A cysteine flanked by two glycines sits in a loop of our target, Protein yippee-like from flowering plants (Mesangiospermae). Glycine has no side chain, so a nanobody approaching this loop meets a good deal of bare backbone. All the structures and binding effects we discuss are computed predictions, and none has been measured.

The target: MGRLFVITLEGSFYSCKYCKTHLALSKNTVSKTFHCRHGKAYLFDKVVNVTVGEKEERLMITGLHTVVDIFCVGCGSLVGWKYEAAHEESQKYKEGKFILERFKVLGPNGSNYMSSQEPQVGGSDADDA

The starting nanobody: QVQLVESGGGLVQAGGSLRLSCAASGFTGPLRYYTWYRQAPGKEREWVAAIRADDGRIHYADSVKGRFTISRDNAKNTVYLQMNSLKPEDTAVYYCNVLILIPGGRVLSYWGQGTQVTVSA

A model of the two together, with the target as the first chain:
């Protein structure tokens, strides 16, 4: 009694690296050009099986955003964030959308992300270009 | 106010054992997840092991499977990490993290101060 009910995704999806909980369908990927501290981050218009943290204002390379961290319901691991608000007009397309940090998730067919292929001189940080 | 008190760190020879504990207090609402992380000098913080408070489901990082055991005592709001067969590469500051469920389906995330584990060759 008190067990979590999780959504099972069918087809091509990303999952939590640590507990394999399904997180997002590949078809719901909006952009693969975002970044986080550990490497690439992907923007999704829909993510499942996460809980959200408190709202935080976070200064990103593209300006001030209000975000919530998102945590895997299976194991509680921090897997990314959700954009609640973007303060710059050019960035408002992100509102309501989710970031999954690629290093913290397995890709379709269980593929790992290799962060060593991401280091670039002058590389981006926690937001996209 | 929420407090996490980590203990049990220290200096140990390779092959030895340590038991870490983290006691959480000063909150209302159900504790949902206990997680251990570690951070070695010059490296990013690394997830180690997690246990869900409600059903006891456990997950381990591959690097510690078979050597570390996570457990909890819900009555004491305490999580433990039994670390056996320690290697020099296990040297790190170990942090506990807890998620507390609050109304609206949201969680609050709290971190302990960390406890140093040093494994000598």
């Amino acid at each position: 009694m008190g067990r979590l009910f999780v959504i099972t995704l069918e087809g091509s999806f990303y999952s939590c690296k640590y507990c394999k909980t399904h997180l997002a369908l590949s078809k719901n990927t909006v952009s693969k050009t975002f970044h986080c501290r550990h490497g690439k981050a992907y923007l999704f218009d829909k993510v499942v099986n996460v809980t959200v943290g408190e709202k935080e204002e976070r200064l990103m390379i593209t300006g001030l955003h209000t975000v919530v961290d998102i945590f895997c319901v299976g194991c509680g691991s921090l897997v990314g964030w959700k954009y609640e608000a973007a303060h710059e007009e050019s960035q408002k397309y992100k509102e309501g959308k989710f970031i999954l940090e690629r290093f913290k998730v397995l890709g379709p067919n269980g593929s790992n992300y290799m962060s060593s292929q991401e280091p670039q001189v002058g590389g981006s940080d926690a937001d996209d270009a | 106010q929420v407090q996490l008190v980590e203990s049990g760190g220290g200096l140990v020879q390779a092959g030895g054992s340590l038991r870490l504990s983290c006691a959480a207090s000063g909150f209302t609402g159900p504790l949902r997840y206990y997680t251990w992380y570690r951070q070695a000098p010059g490296k990013e913080r690394e997830w180690v092991a997690a246990i869900r408070a409600d059903d006891g489901r456990i997950h381990y990082a591959d690097s510690v499977k078979g050597r570390f055991t996570i457990s909890r005592d819900n009555a004491k709001n305490t999580v433990y990490l039994q670390m056996n067969s320690l290697k020099p590469e296990d040297t790190a500051v170990y942090y506990c993290n807890v998620l507390i469920l609050i109304p609206g389906g949201r969680v609050l995330s709290y971190w302990g101060q960390g406890t140093q584990v040093t494994v000598s060759a």

We number each chain sequentially, without an antibody scheme, which makes that cysteine target C75. The nanobody's Y33 and H59 both rest against it, while its third binding loop, CDR3, lies along target strand residues V52 and F71.

## Step 1: Positions 106 and 109

R106S/S109W is predicted to impair binding severely. In the starting CDR3, R106 lies against target V52 and hydrogen-bonds to the backbone of target G53, while S109 touches target F71. The variant cannot be placed reliably. Either losing arginine's reach or adding tryptophan's bulk could be responsible.

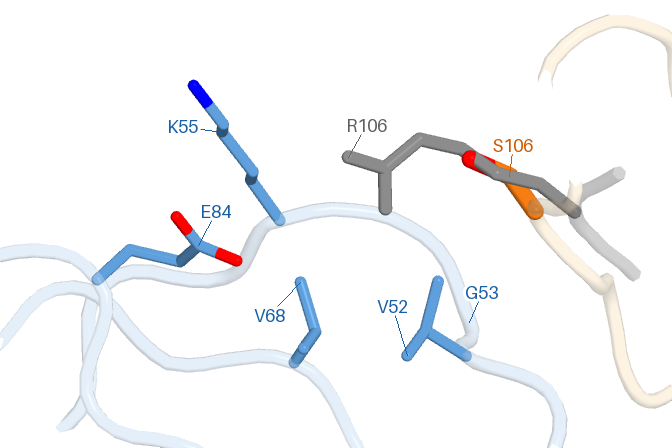
R106S overlaid on the earlier pose near target V52 and G53, with the old side chain gray, the new one orange and target residues blue. Only one of the repeated predictions is pictured each time, with dashes for its possible hydrogen bonds; the discussion ignores those that don't recur across predictions.

## Step 2: Positions 59 and 99

H59Q/L99Y greatly underperforms the starting design in silico. H59, in CDR2, contacts target C19 and C75, and L99, in CDR3, contacts target F71 and G76. No convincing pose emerges afterward. Tyrosine may be too large beside the loop, though we cannot separate its effect from glutamine's.

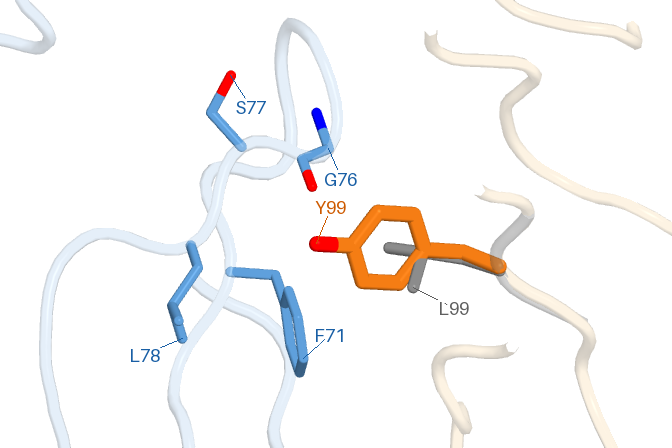
L99Y overlaid on the earlier pose, beside target F71 and G76.

## Step 3: Positions 33 and 101

With Y33F/L101M, the modelled interface improves greatly, and this becomes the best design so far. Removing the hydroxyl at CDR1 position 33 costs a hydrogen bond to the backbone of target V73, but the ring now covers target G74 as well as V73, C75 and G76. Framework E44 also gains a hydrogen bond to target H38. Neither side chain at 101 makes steady contact, so better ring packing is a plausible explanation, although untested alone.

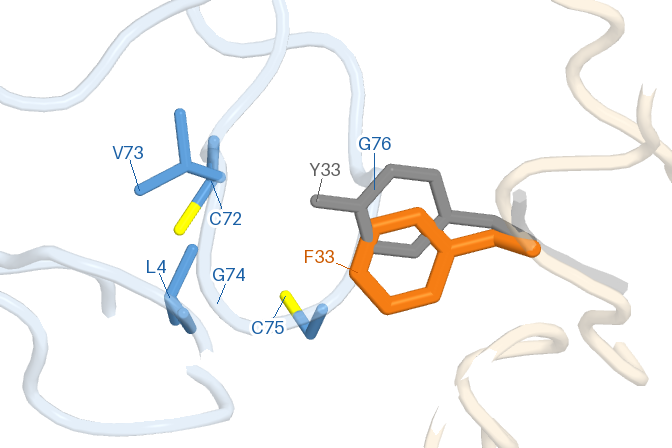
Y33F beside the target loop from C72 to G76.

## Step 4: Positions 59 and 99

H59N/L99V is much less likely to bind, by the model. H59 was touching target C19, and L99 target F71 and G76; now the nanobody has no dependable placement. Both replacements are smaller, and valine in particular may fall short of the target's aromatic ring.

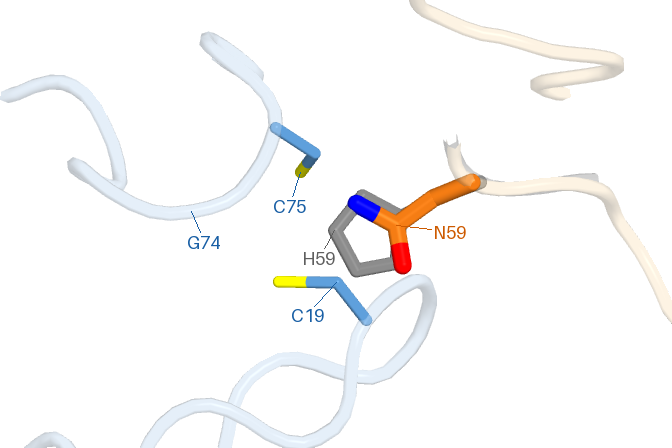
H59N near target C19, G74 and C75.

## Step 5: Positions 31 and 107

The calculation strongly disfavors L31D/V107S. Position 31, in CDR1, has no steady contact before or after. V107 was pairing its backbone with target V52 and leaning on target F71, whereas S107 pairs with target R37 in a different pose. Perhaps valine's nonpolar surface helps hold CDR3 in register, but the added charge could matter too.

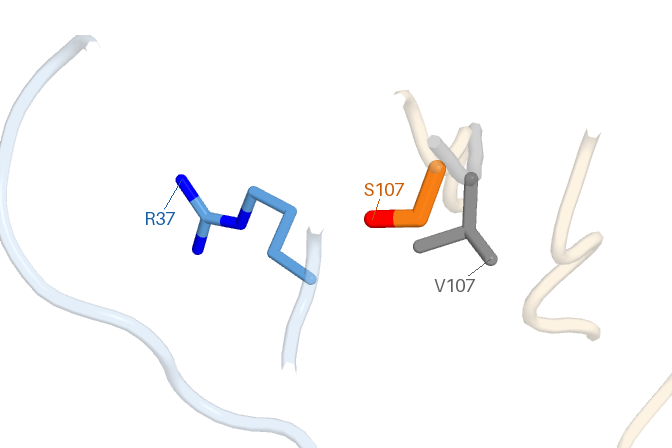
V107S near target R37, with the old binder overlaid on the new pose.

## Step 6: Positions 107 and 109

V107S/S109Q underperforms in silico. This time S107 keeps the backbone pairing and adds hydrogen bonds to target T51 and V52. It loses target F71, which position 109 still touches, and binder R52 loses target L4. Extra hydrogen bonds need not repay lost packing, since polar groups must give up water to form them.

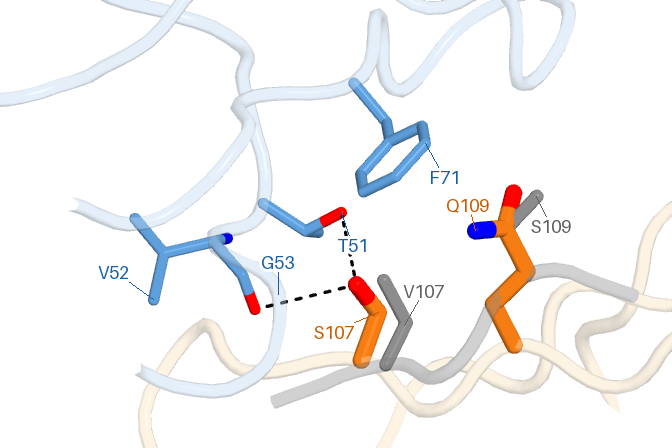
V107S/S109Q among target T51, V52 and F71.

## Step 7: Positions 32 and 105

R32G/G105E is predicted to impair binding sharply. R32 only grazes target L4 and V73, and G105 only grazes target V52, so these contacts hardly explain why the variant finds no reliable pose. Adding one glycine and removing another might reshape CDR1 and CDR3.

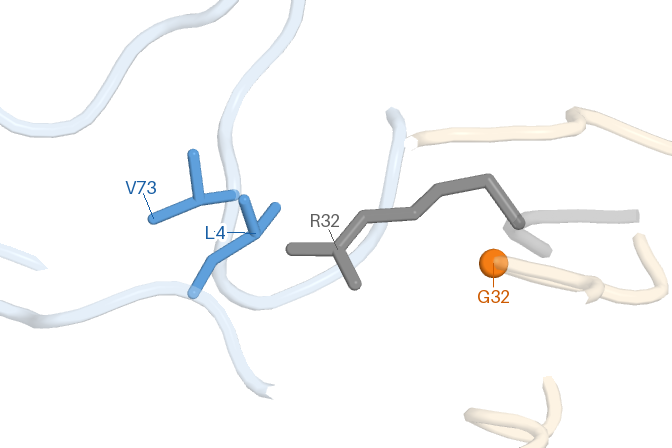
R32G near target L4 and V73.

## Step 8: Positions 33 and 55

By the model, F33L/D55E is far less likely to bind. F33 spans target V73 through G76, while D55, in CDR2, merely brushes target R3. The variant's placement is uncertain, but I suspect that branched leucine covers the loop less well than a flat ring.

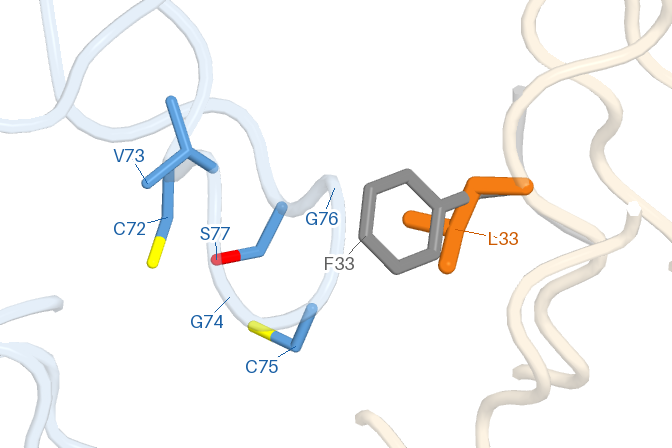
F33L overlaid on the earlier pose, against target V73 through G76.

## Step 9: Positions 33 and 57

F33Q/R57Q is heavily disfavored by the calculation. The ring over the target loop gives way to a flexible, polar amide, and again no trustworthy pose results. R57, in CDR2, had only a glancing contact with target L4, which points toward position 33 without proving it.

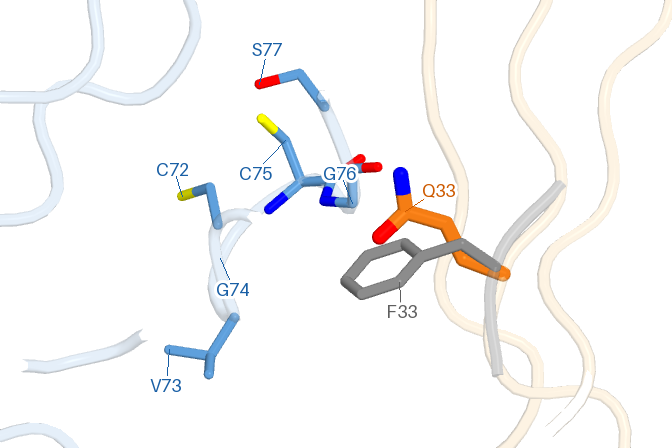
F33Q overlaid on the earlier pose, against target V73 through G76.

## Step 10: Positions 35 and 59

T35I/H59N outperforms the best design so far in silico, and we carry both substitutions forward. In CDR1, T35 scarcely reached target C75, while the larger, nonpolar I35 settles against target G76. N59 touches target C19 and C75, where histidine was reaching only C19, and framework W47 gains packing against target C75 and S77. So asparagine can be accommodated here, which turns our suspicion in step 4 toward L99V.

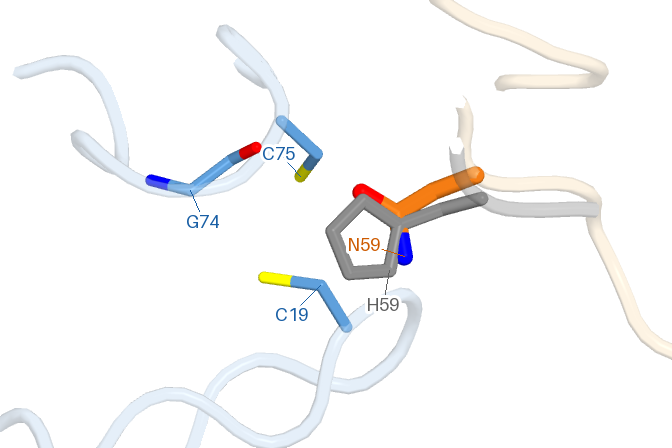
H59N beside target C19, G74 and C75.

## Step 11: Positions 32 and 105

R32Y/G105R is predicted to improve binding, and we keep the pair. Both positions had only marginal contacts. Now Y32 rests on target T51 and hydrogen-bonds to the backbone of target V73. R105 pairs its backbone with target V52 and lies against target L4, as does binder M101. Arginine's long hydrocarbon stem may suit that leucine, though either substitution could supply the gain.

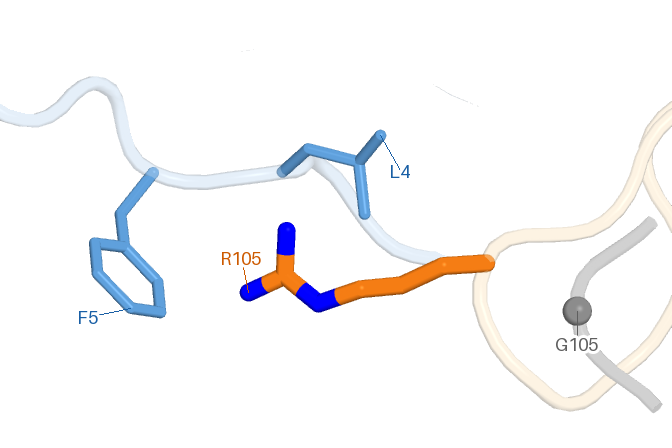
G105R near target L4 and F5.

## Step 12: Positions 50 and 54

A50M/D54Q underperforms badly in silico. In CDR2, D54 forms a salt bridge with target R3, and A50 sits just within reach of target C75. The variant has no credible pose. Neutral glutamine cannot keep the charge pair, and methionine may crowd the loop.

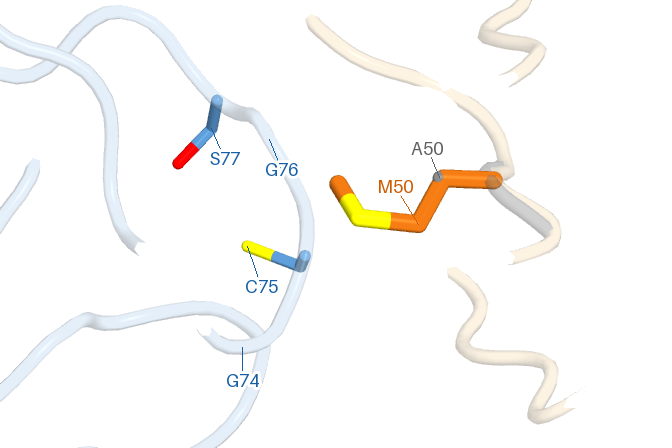
A50M overlaid on the earlier pose, near target G74 through S77.

## Step 13: Positions 52 and 107

With R52Y/V107L, the modelled interface deteriorates markedly. L107 retains valine's contacts, but binder position 52, in CDR2, switches its hydrogen bond from the backbone of target V73 to that of target G2. Binder Y32 loses target T51 and V73. Although A50 gains target C75, N59 trades that contact for a hydrogen bond to target G74. The disturbance around target V73 looks the likelier cause.

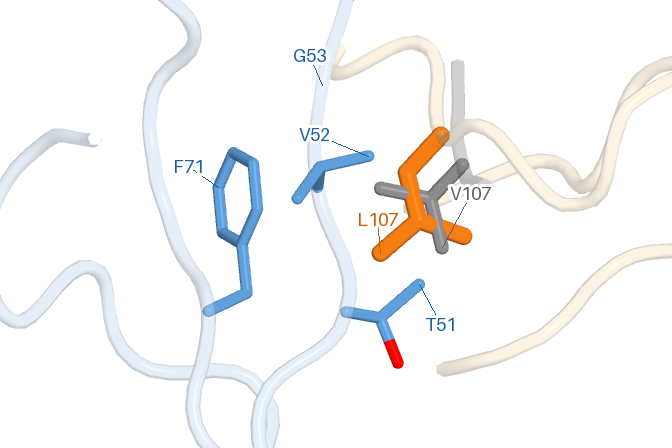
V107L among target T51, V52 and F71.

## Step 14: Positions 59 and 105

The calculation disfavors N59K/R105D. K59 keeps target C19 but loses C75, while D105 loses target L4 and the backbone pairing with target V52. Nearby, Y32 loses its hydrogen bond, and M101 and V107 part from target L4 and T51 respectively. Short, charged aspartate probably suits the leucine poorly, though lysine may share the blame.

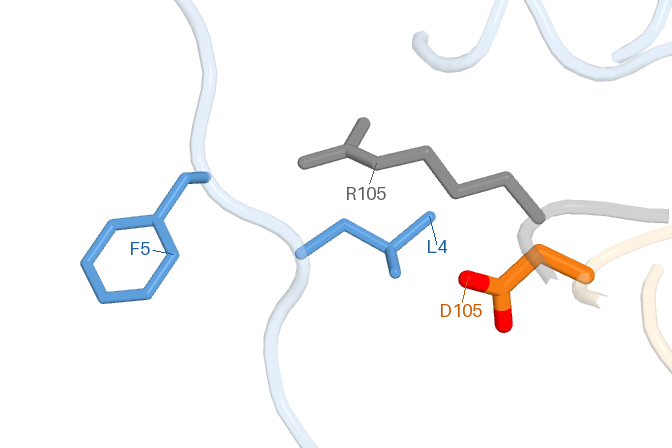
R105D near target L4 and F5.

## Step 15: Positions 33 and 109

F33L/S109A is predicted to impair binding greatly. Of the target loop that phenylalanine covered, L33 holds only C75, and A109 gives up a faint contact with target F71. Binder R52 and L99 lose their contacts too, although A50 gains target C75. This again suggests that the ring helps seat the surrounding interface.

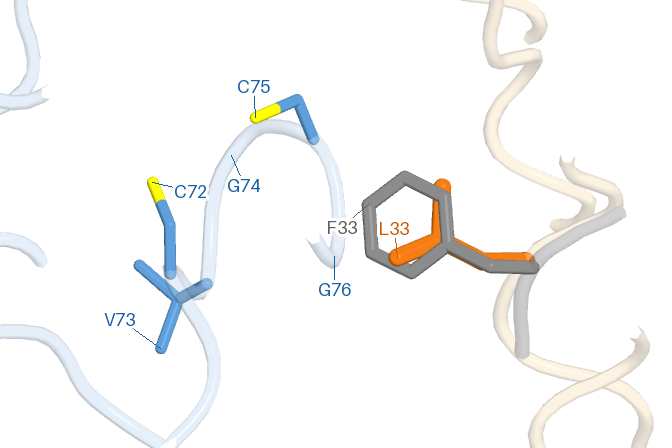
F33L beside target C72 through G76.

## Step 16: Positions 57 and 102

R57S/I102L leaves predicted binding about the same, so we do not adopt it. Either side chain at 57 just skims target G74, and CDR3 position 102 makes no steady contact, so there is apparently little to gain or lose.

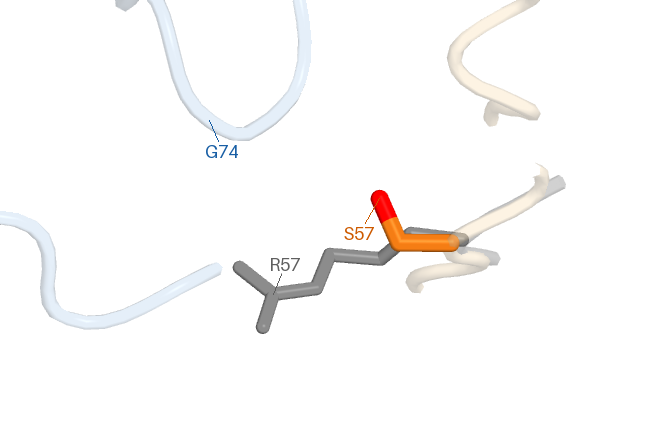
R57S near target G74.

## What this target wants

The best design overall carries R32Y/Y33F/T35I/H59N/L101M/G105R. It far outperforms the start in silico, with a confidently modelled interface.

Its sequence: QVQLVESGGGLVQAGGSLRLSCAASGFTGPLYFYIWYRQAPGKEREWVAAIRADDGRINYADSVKGRFTISRDNAKNTVYLQMNSLKPEDTAVYYCNVLIMIPGRRVLSYWGQGTQVTVSA

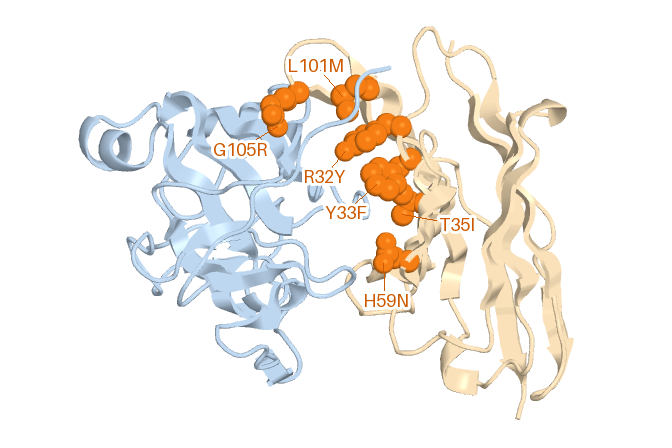
The final complex, with the target pale blue, the binder pale orange and side chains that differ from the start as orange spheres.

Because substitutions came in pairs, our lessons about single positions are inferences. The predictions favor close coverage of the loop around target C75: a flat phenylalanine at binder position 33, nonpolar I35 and L99, compact N59 and framework W47. Binder Y32 and R52 supply hydrogen bonds to the loop's backbone.

Along CDR3, they favor backbone pairing with target V52, valine at 107 against target F71, and long side chains at 101 and 105 against target L4. Acidic binder residues D54 and E44 meet target R3 and R37.

The predictions argue against removing the ring at 33, making 107 polar, placing aspartate at 105, resizing L99, or giving up the polar contacts of R52 and D54.